# Shaping an antibody against a clostridial carrier domain-containing protein

How does an antibody cover a helical surface where oily side chains lie next to charged ones? Burying the oily groups is generally favorable, but polar groups that lose their water need new partners. This site on a carrier domain-containing protein from Clostridia poses that problem.

Target sequence: MGYQDDYVMRTISDLVRAIARLVLGKSDIDYDLPEDEDKYTDLDRVYKRLKDLVDEGNINDAENLLTDELDTDSLDCLEMALTFYMYLNQLKDEELYTANYSREEIVDGINSVCAEYGISGFEHFVDTTMV

Starting antibody Fv: VH: QVQLVQSGAEVKKPGASVKVSCKASGYTSTSYFIHWVRQAPGQGLEWMGYIGLAQGLTKYHQNFKDRVTMTRDTSISTAYMELSRLRSDDTAVYYCARPTEEGVDFTNLVYWGQGTTVTVSS VL: DIVMSQSPSSLSASVGDRVTITCKSSQSLYEDFFRLDFLAWYQQKPGKSPKLLIYWANKLQSGVPDRFSGSGSGTDFTLTISSLQPEDFATYYCQQLLGPFTFGQGTKLEIK

Backbone model:
């Protein structure tokens, strides 16, 4: 089912880009792990563990860990959280389904993270039910 | 109904710090952002940064990030802006402002404080 | 930073005139997700705090007279006062709202 899925994937990408511009002051998110694990910060170690959980098919466990590790005083942590959801958005529908997850839950996750930072209003502009 | 009331005028010497307060009243929510904007004599408006009153999330303009600290006390609905290592060109009126709740919570600056004049002179 | 350039820097006009003030941004202020331009206009009278007139490029703030209007999209924006009144003597600022929320340098409007 290409057209509906492509629409939702684009909506998620557009949402993240909007948050990056309005909150982070960036044209897009640009967080990634350092090449050298010796240079990992605490934030990098959290993100590495999130990616490992996702790669193992444990997406709901990864999302729970993200929620537990959020630092609402840190915009770097917000950027890492958005990077995590963009990583999920790049997965195929089959990979999400197999992990007992859905692309619509990515939108819910992004909105929940923004709410933890006291940022609201984005949900009024998201329509994942386009027909 | 919504008011932002700022602390009084300050006179400082170069090298000192100043801390300006901004108290929100007439509305009890602390779920919004307070922006700080300054205006040097005869000059335009310069955005300095914001702080979220509930969560304490801060963002500073690059020009101020090394010298500005924004804090808040949610129990009295008050935001603070502290500017350190003052120079004569920091002489300005400092405003706090907050957006409306319509749309994205941190965009349109509807409510403004009365301004706090800070004079930096030797 | 997104640079905001206003034009003209100052102007004089008579009561009843139609006045236009322009604002140009170094990057598009149109946000695809919202389908809105993130630009606001403010009025500031001497010794007073700024007052929001227009938000999202063309939406009139509550309590602002309808002789004020905003237009434009992307990088080019205009504030229009359709019939200038004596109380409109002020300095006008545009502000981009995509971050880091920079202002234009201002346009001083003097009544002849």

All structures and effects on binding described here are computed, not measured.

The prefixes H: and L: mark the antibody's heavy and light chains, and unprefixed residues belong to the target. Numbering is sequential along each chain. Each mutant is built from and compared with the current lead, initially the starting Fv.

## H:F106I

Problem: H:F106 in CDR-H3 rests against L22, V23, I119 and F122. What happens when isoleucine replaces it?

Solution: The mutant is expected to be a weaker binder and is set aside. Its placement on the target is uncertain, so its contacts are unknown. Isoleucine is hydrophobic too, but may cover this patch less well than a broad ring.

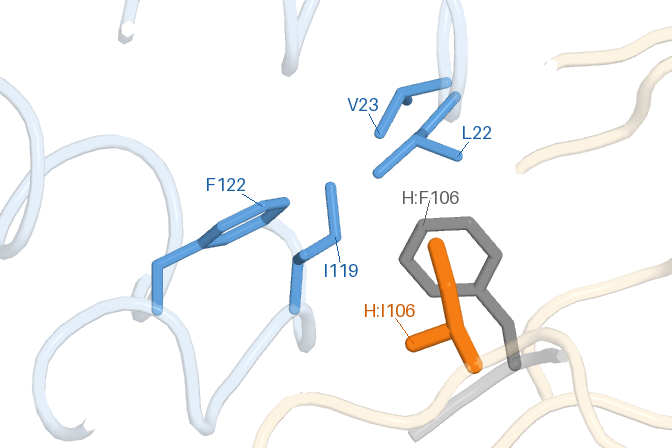
H:F106I, with the old side chain in gray, the new one in orange, and target residues L22, V23, I119 and F122 in blue. Throughout, dashed lines are the polar contacts of just the one model drawn; the text counts only contacts that most of the models share.

## L:E31K

Problem: L:E31 in CDR-L1 touches A18 and forms a salt bridge with R21. What does reversing its charge do?

Solution: A much weaker binder is expected, so glutamate stays. No reliable bound structure emerges, but lysine presumably replaces attraction to R21 with repulsion.

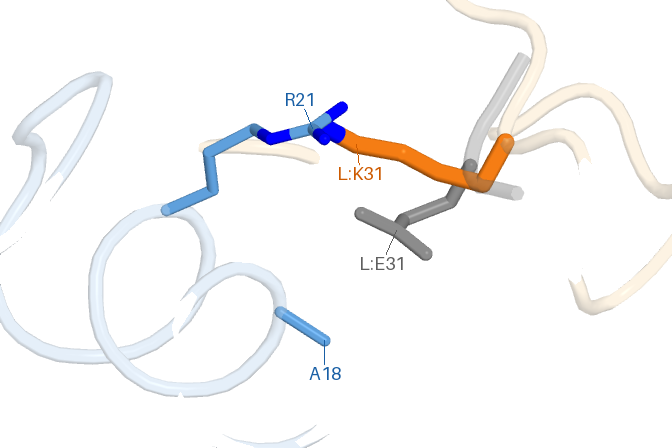
L:E31K laid onto the current lead's pose, beside A18 and R21.

## L:F33K

Problem: The ring of L:F33 in CDR-L1 lies among D14, L15, A18, F125 and V126. How does lysine fare here?

Solution: This mutant is expected to be a much weaker binder and is dropped. Its docking is unresolved. Lysine could in principle pair with D14, but a charge among otherwise nonpolar neighbors probably costs more than that would repay.

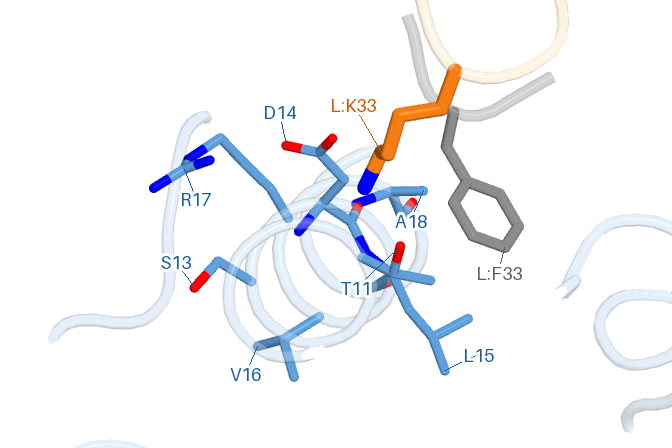
L:F33K superimposed on the current lead's pose, near D14, L15, R17 and A18.

## L:F33M

Problem: What if L:F33, with its contacts to D14, L15, A18, F125 and V126, becomes methionine?

Solution: The expectation is a weaker binder, and the current lead stands. The new contacts cannot be assigned with confidence. Hydrophobicity alone seems insufficient, which suggests that the ring's flat, rigid shape matters.

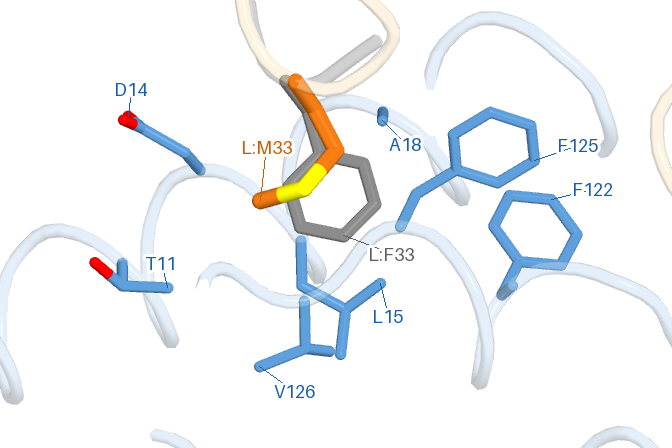
L:F33M among target residues including D14, L15, A18, F125 and V126.

## L:F33Y

Problem: Tyrosine adds a hydroxyl to the L:F33 ring that touches D14, L15, A18, F125 and V126. What follows?

Solution: The mutant is expected to be a much stronger binder and becomes the current lead. L:Y33 keeps those neighbors, reaches F122 and hydrogen-bonds to its backbone. Preserving the ring while adding a polar anchor likely explains the gain.

Elsewhere, H:V104 meets F122, H:F106 loses touch with I119, and L:D32 comes near the similarly charged D14.

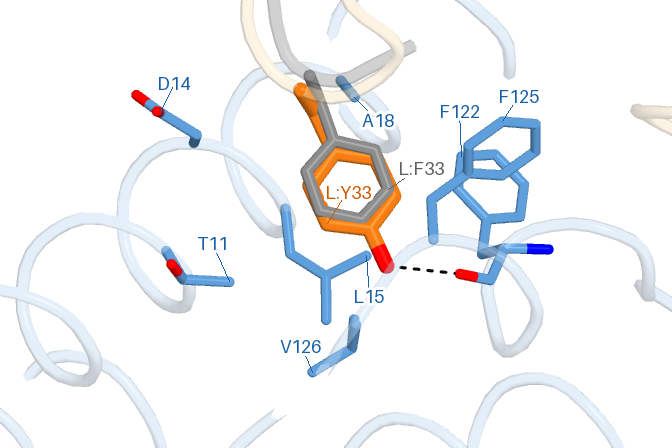
L:F33Y with target residues including D14, L15, A18, F122 and F125.

## L:E31I

Problem: L:E31 contacts A18 and pairs with R21. What is the effect of a branched, nonpolar isoleucine?

Solution: A weaker binder is expected, and the swap is not kept. L:I31 still touches A18, but the salt bridge is gone and L:Y33 loses its packing against F122.

In return, H:Q55 reaches T72, H:F106 regains I119, the L:S28 backbone hydrogen-bonds to R21, and L:D32 is no longer close to D14. Together these apparently fall short of replacing the charge pair.

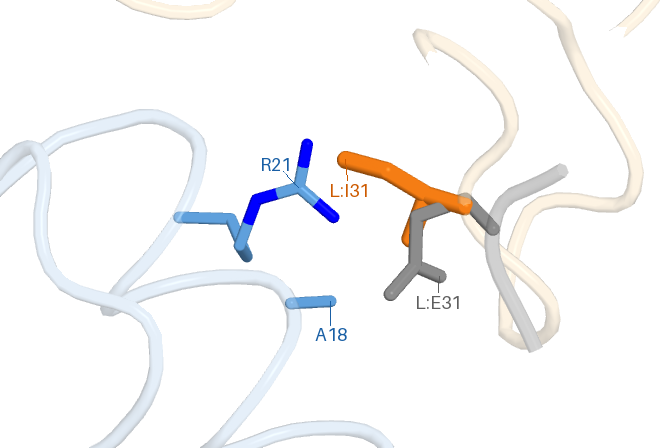
L:E31I beside the target's A18 and R21.

## L:G99L

Problem: L:G99 in CDR-L3 makes no lasting contact with the target. What does leucine do in its place?

Solution: This mutant is expected to be a much stronger binder, so the current lead now carries L:F33Y + L:G99L. L:L99 nestles against L22 and V23, and its backbone hydrogen-bonds to that of R21. Covering more hydrophobic surface is the likely benefit.

In CDR-H2, H:L57 gains contact with D73 and S74, and H:K59 settles against L75. The contact between H:V104 and F122 is lost.

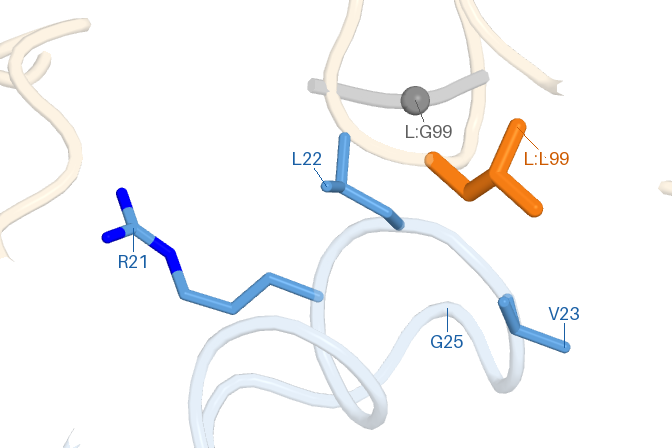
L:G99L alongside the target's R21, L22, V23 and G25.

## H:T58H

Problem: H:T58 in CDR-H2 only grazes L75. How does the larger histidine compare?

Solution: Predicted binding is about the same, and threonine is retained. H:H58 merely brushes D73 and L75, while H:K59 gains packing against L24 and L:L36 loses it against F125. The position is probably too peripheral for this swap to matter.

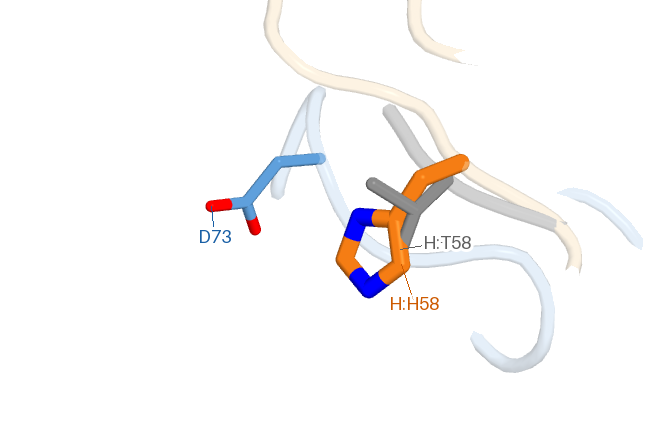
H:T58H near the target's D73.

## L:E31S

Problem: Suppose L:E31, the partner of A18 and R21, becomes a small, polar serine. What results?

Solution: Serine is expected to make a weaker binder, leaving the current lead in place. It scarcely reaches either target residue. As with lysine and isoleucine, the likely deficit is the missing negative charge opposite R21.

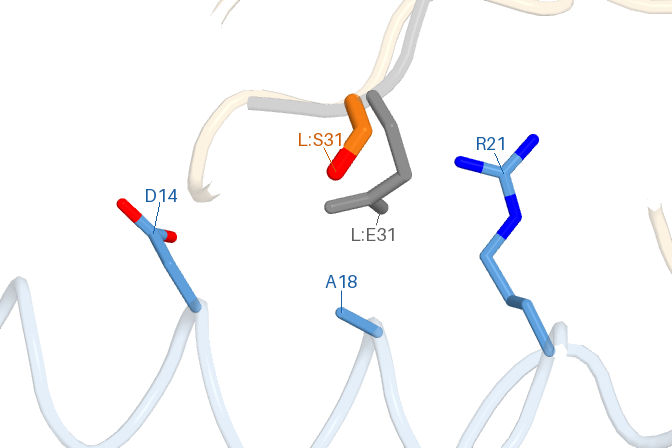
L:E31S with the target's D14, A18 and R21.

## L:F34L

Problem: L:F34 in CDR-L1 spans A18, L22, F122 and F125. What happens with leucine?

Solution: The mutant is expected to be a weaker binder and is discarded. L:L34 holds on to F122 and F125 but loses A18 and L22. The larger ring seems necessary to bridge the two helical segments.

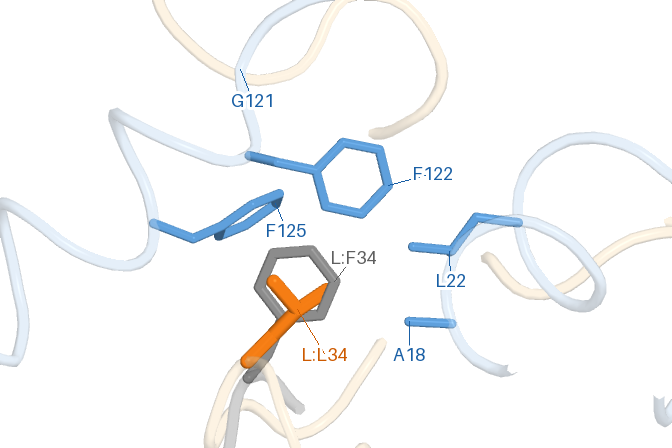
L:F34L among the target's A18, L22, G121, F122 and F125.

## L:Y33E

Problem: L:Y33 now lies against T11, D14, L15, A18, F122 and F125, and hydrogen-bonds to the F122 backbone. How does glutamate compare?

Solution: A much weaker binder is expected, so tyrosine remains. L:E33 forms a salt bridge with R17 and touches D14 and F125, but puts its negative charge close to that of D14. The backbone hydrogen bond and much of the packing disappear, which probably outweighs the new salt bridge. Nearby, L:E31 loses A18 and L:D32 is no longer close to D14.

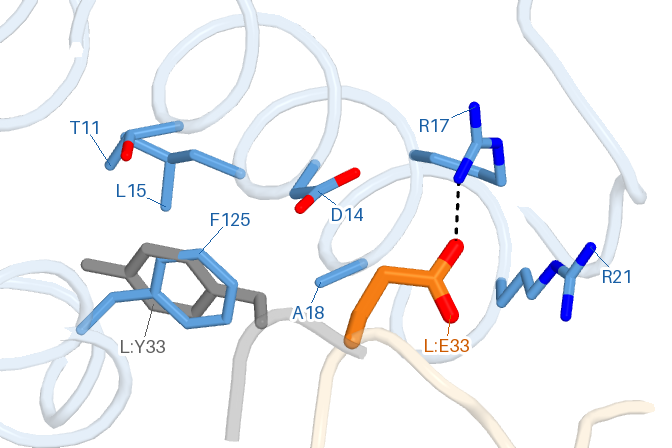
L:Y33E with target residues including D14, L15, R17, A18 and F125.

## L:L99E

Problem: L:L99 covers L22 and V23 and shares a backbone hydrogen bond with R21. What does glutamate do here?

Solution: The result is expected to be a much weaker binder, and leucine is kept. L:E99 makes a salt bridge with R21 but gives up leucine's packing and backbone bond. H:L57 also loses D73 and S74, and H:K59 loses L75. Nonpolar coverage appears more valuable here than another charge partner for R21.

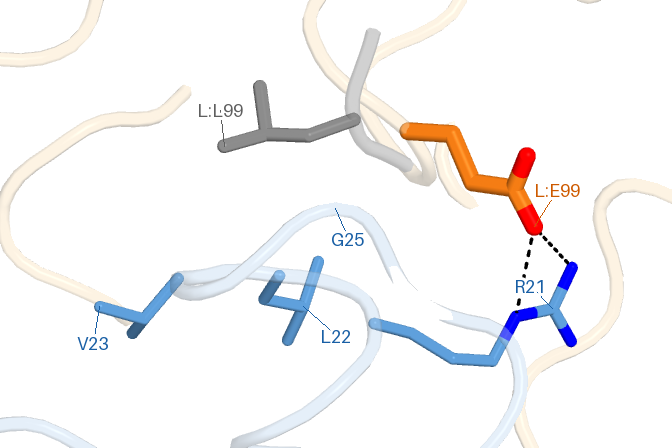
L:L99E beside the target's R21, L22, V23 and G25.

## H:Q55M

Problem: H:Q55 in CDR-H2 contacts T72 and Y117 and hydrogen-bonds to the E116 backbone. What is the effect of methionine?

Solution: The mutant is expected to be a comparable binder and is not carried forward. H:M55 keeps T72 and Y117 without the hydrogen bond. That bond may contribute little, or methionine's easier burial may offset its loss.

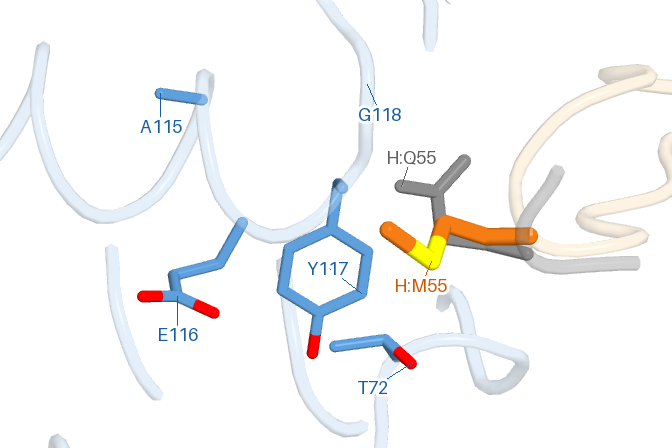
H:Q55M near target residues including T72, E116 and Y117.

## L:R35K

Problem: L:R35 in CDR-L1 makes glancing contact with Y7. What happens when lysine takes its place?

Solution: Expected binding hardly changes, and arginine stays. L:K35 has no persistent target contact, suggesting that neither side chain does much at the interface.

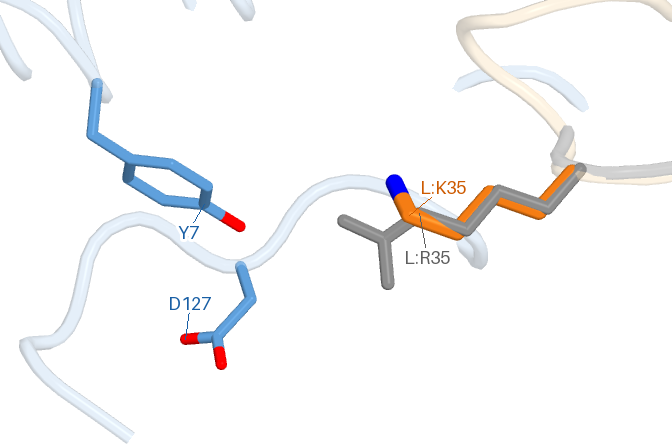
L:R35K with the target's Y7 and D127.

## The final design: L:F33Y + L:G99L

The best design overall carries these two swaps. It is expected to be a much stronger binder than the starting Fv, and its interface is modelled with confidence.

Final sequence: VH: QVQLVQSGAEVKKPGASVKVSCKASGYTSTSYFIHWVRQAPGQGLEWMGYIGLAQGLTKYHQNFKDRVTMTRDTSISTAYMELSRLRSDDTAVYYCARPTEEGVDFTNLVYWGQGTTVTVSS VL: DIVMSQSPSSLSASVGDRVTITCKSSQSLYEDYFRLDFLAWYQQKPGKSPKLLIYWANKLQSGVPDRFSGSGSGTDFTLTISSLQPEDFATYYCQQLLLPFTFGQGTKLEIK

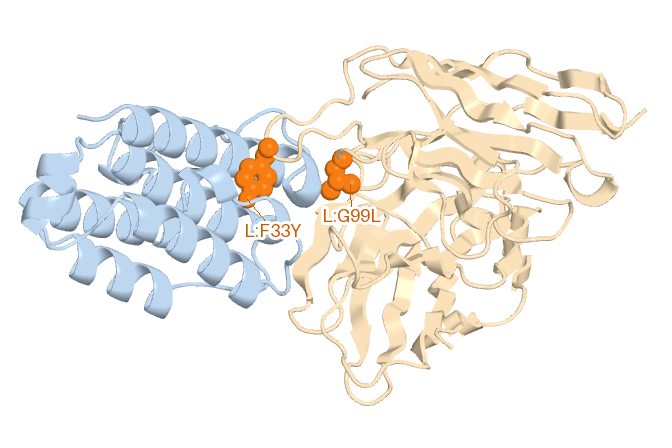
The final complex, with the target in pale blue, the antibody in pale orange, and the side chains from L:F33Y + L:G99L as orange spheres.

## What this target wants

The predictions favor broad hydrophobic coverage secured by well-placed polar bonds. In the light chain, that means tyrosine at L:33 for ring packing and a hydrogen bond to the F122 backbone, phenylalanine at L:34 to bridge the helices, and leucine at L:99 over L22 and V23. Glutamate at L:31 supplies the charge partner for R21.

In the heavy chain, they favor keeping the H:F106 ring against V23 and I119. H:F33, H:Y50, H:L57, H:K59 and H:D105 also make modelled contacts, although their preferences are untested. The swaps tried at H:55, H:58 and L:35 make little predicted difference.

The predictions argue against trading the rings at L:33, L:34 or H:106 for nonaromatic side chains, and against removing or reversing the charge at L:31. They also disfavor the charged residues tried at L:33 and L:99, even when a new salt bridge forms.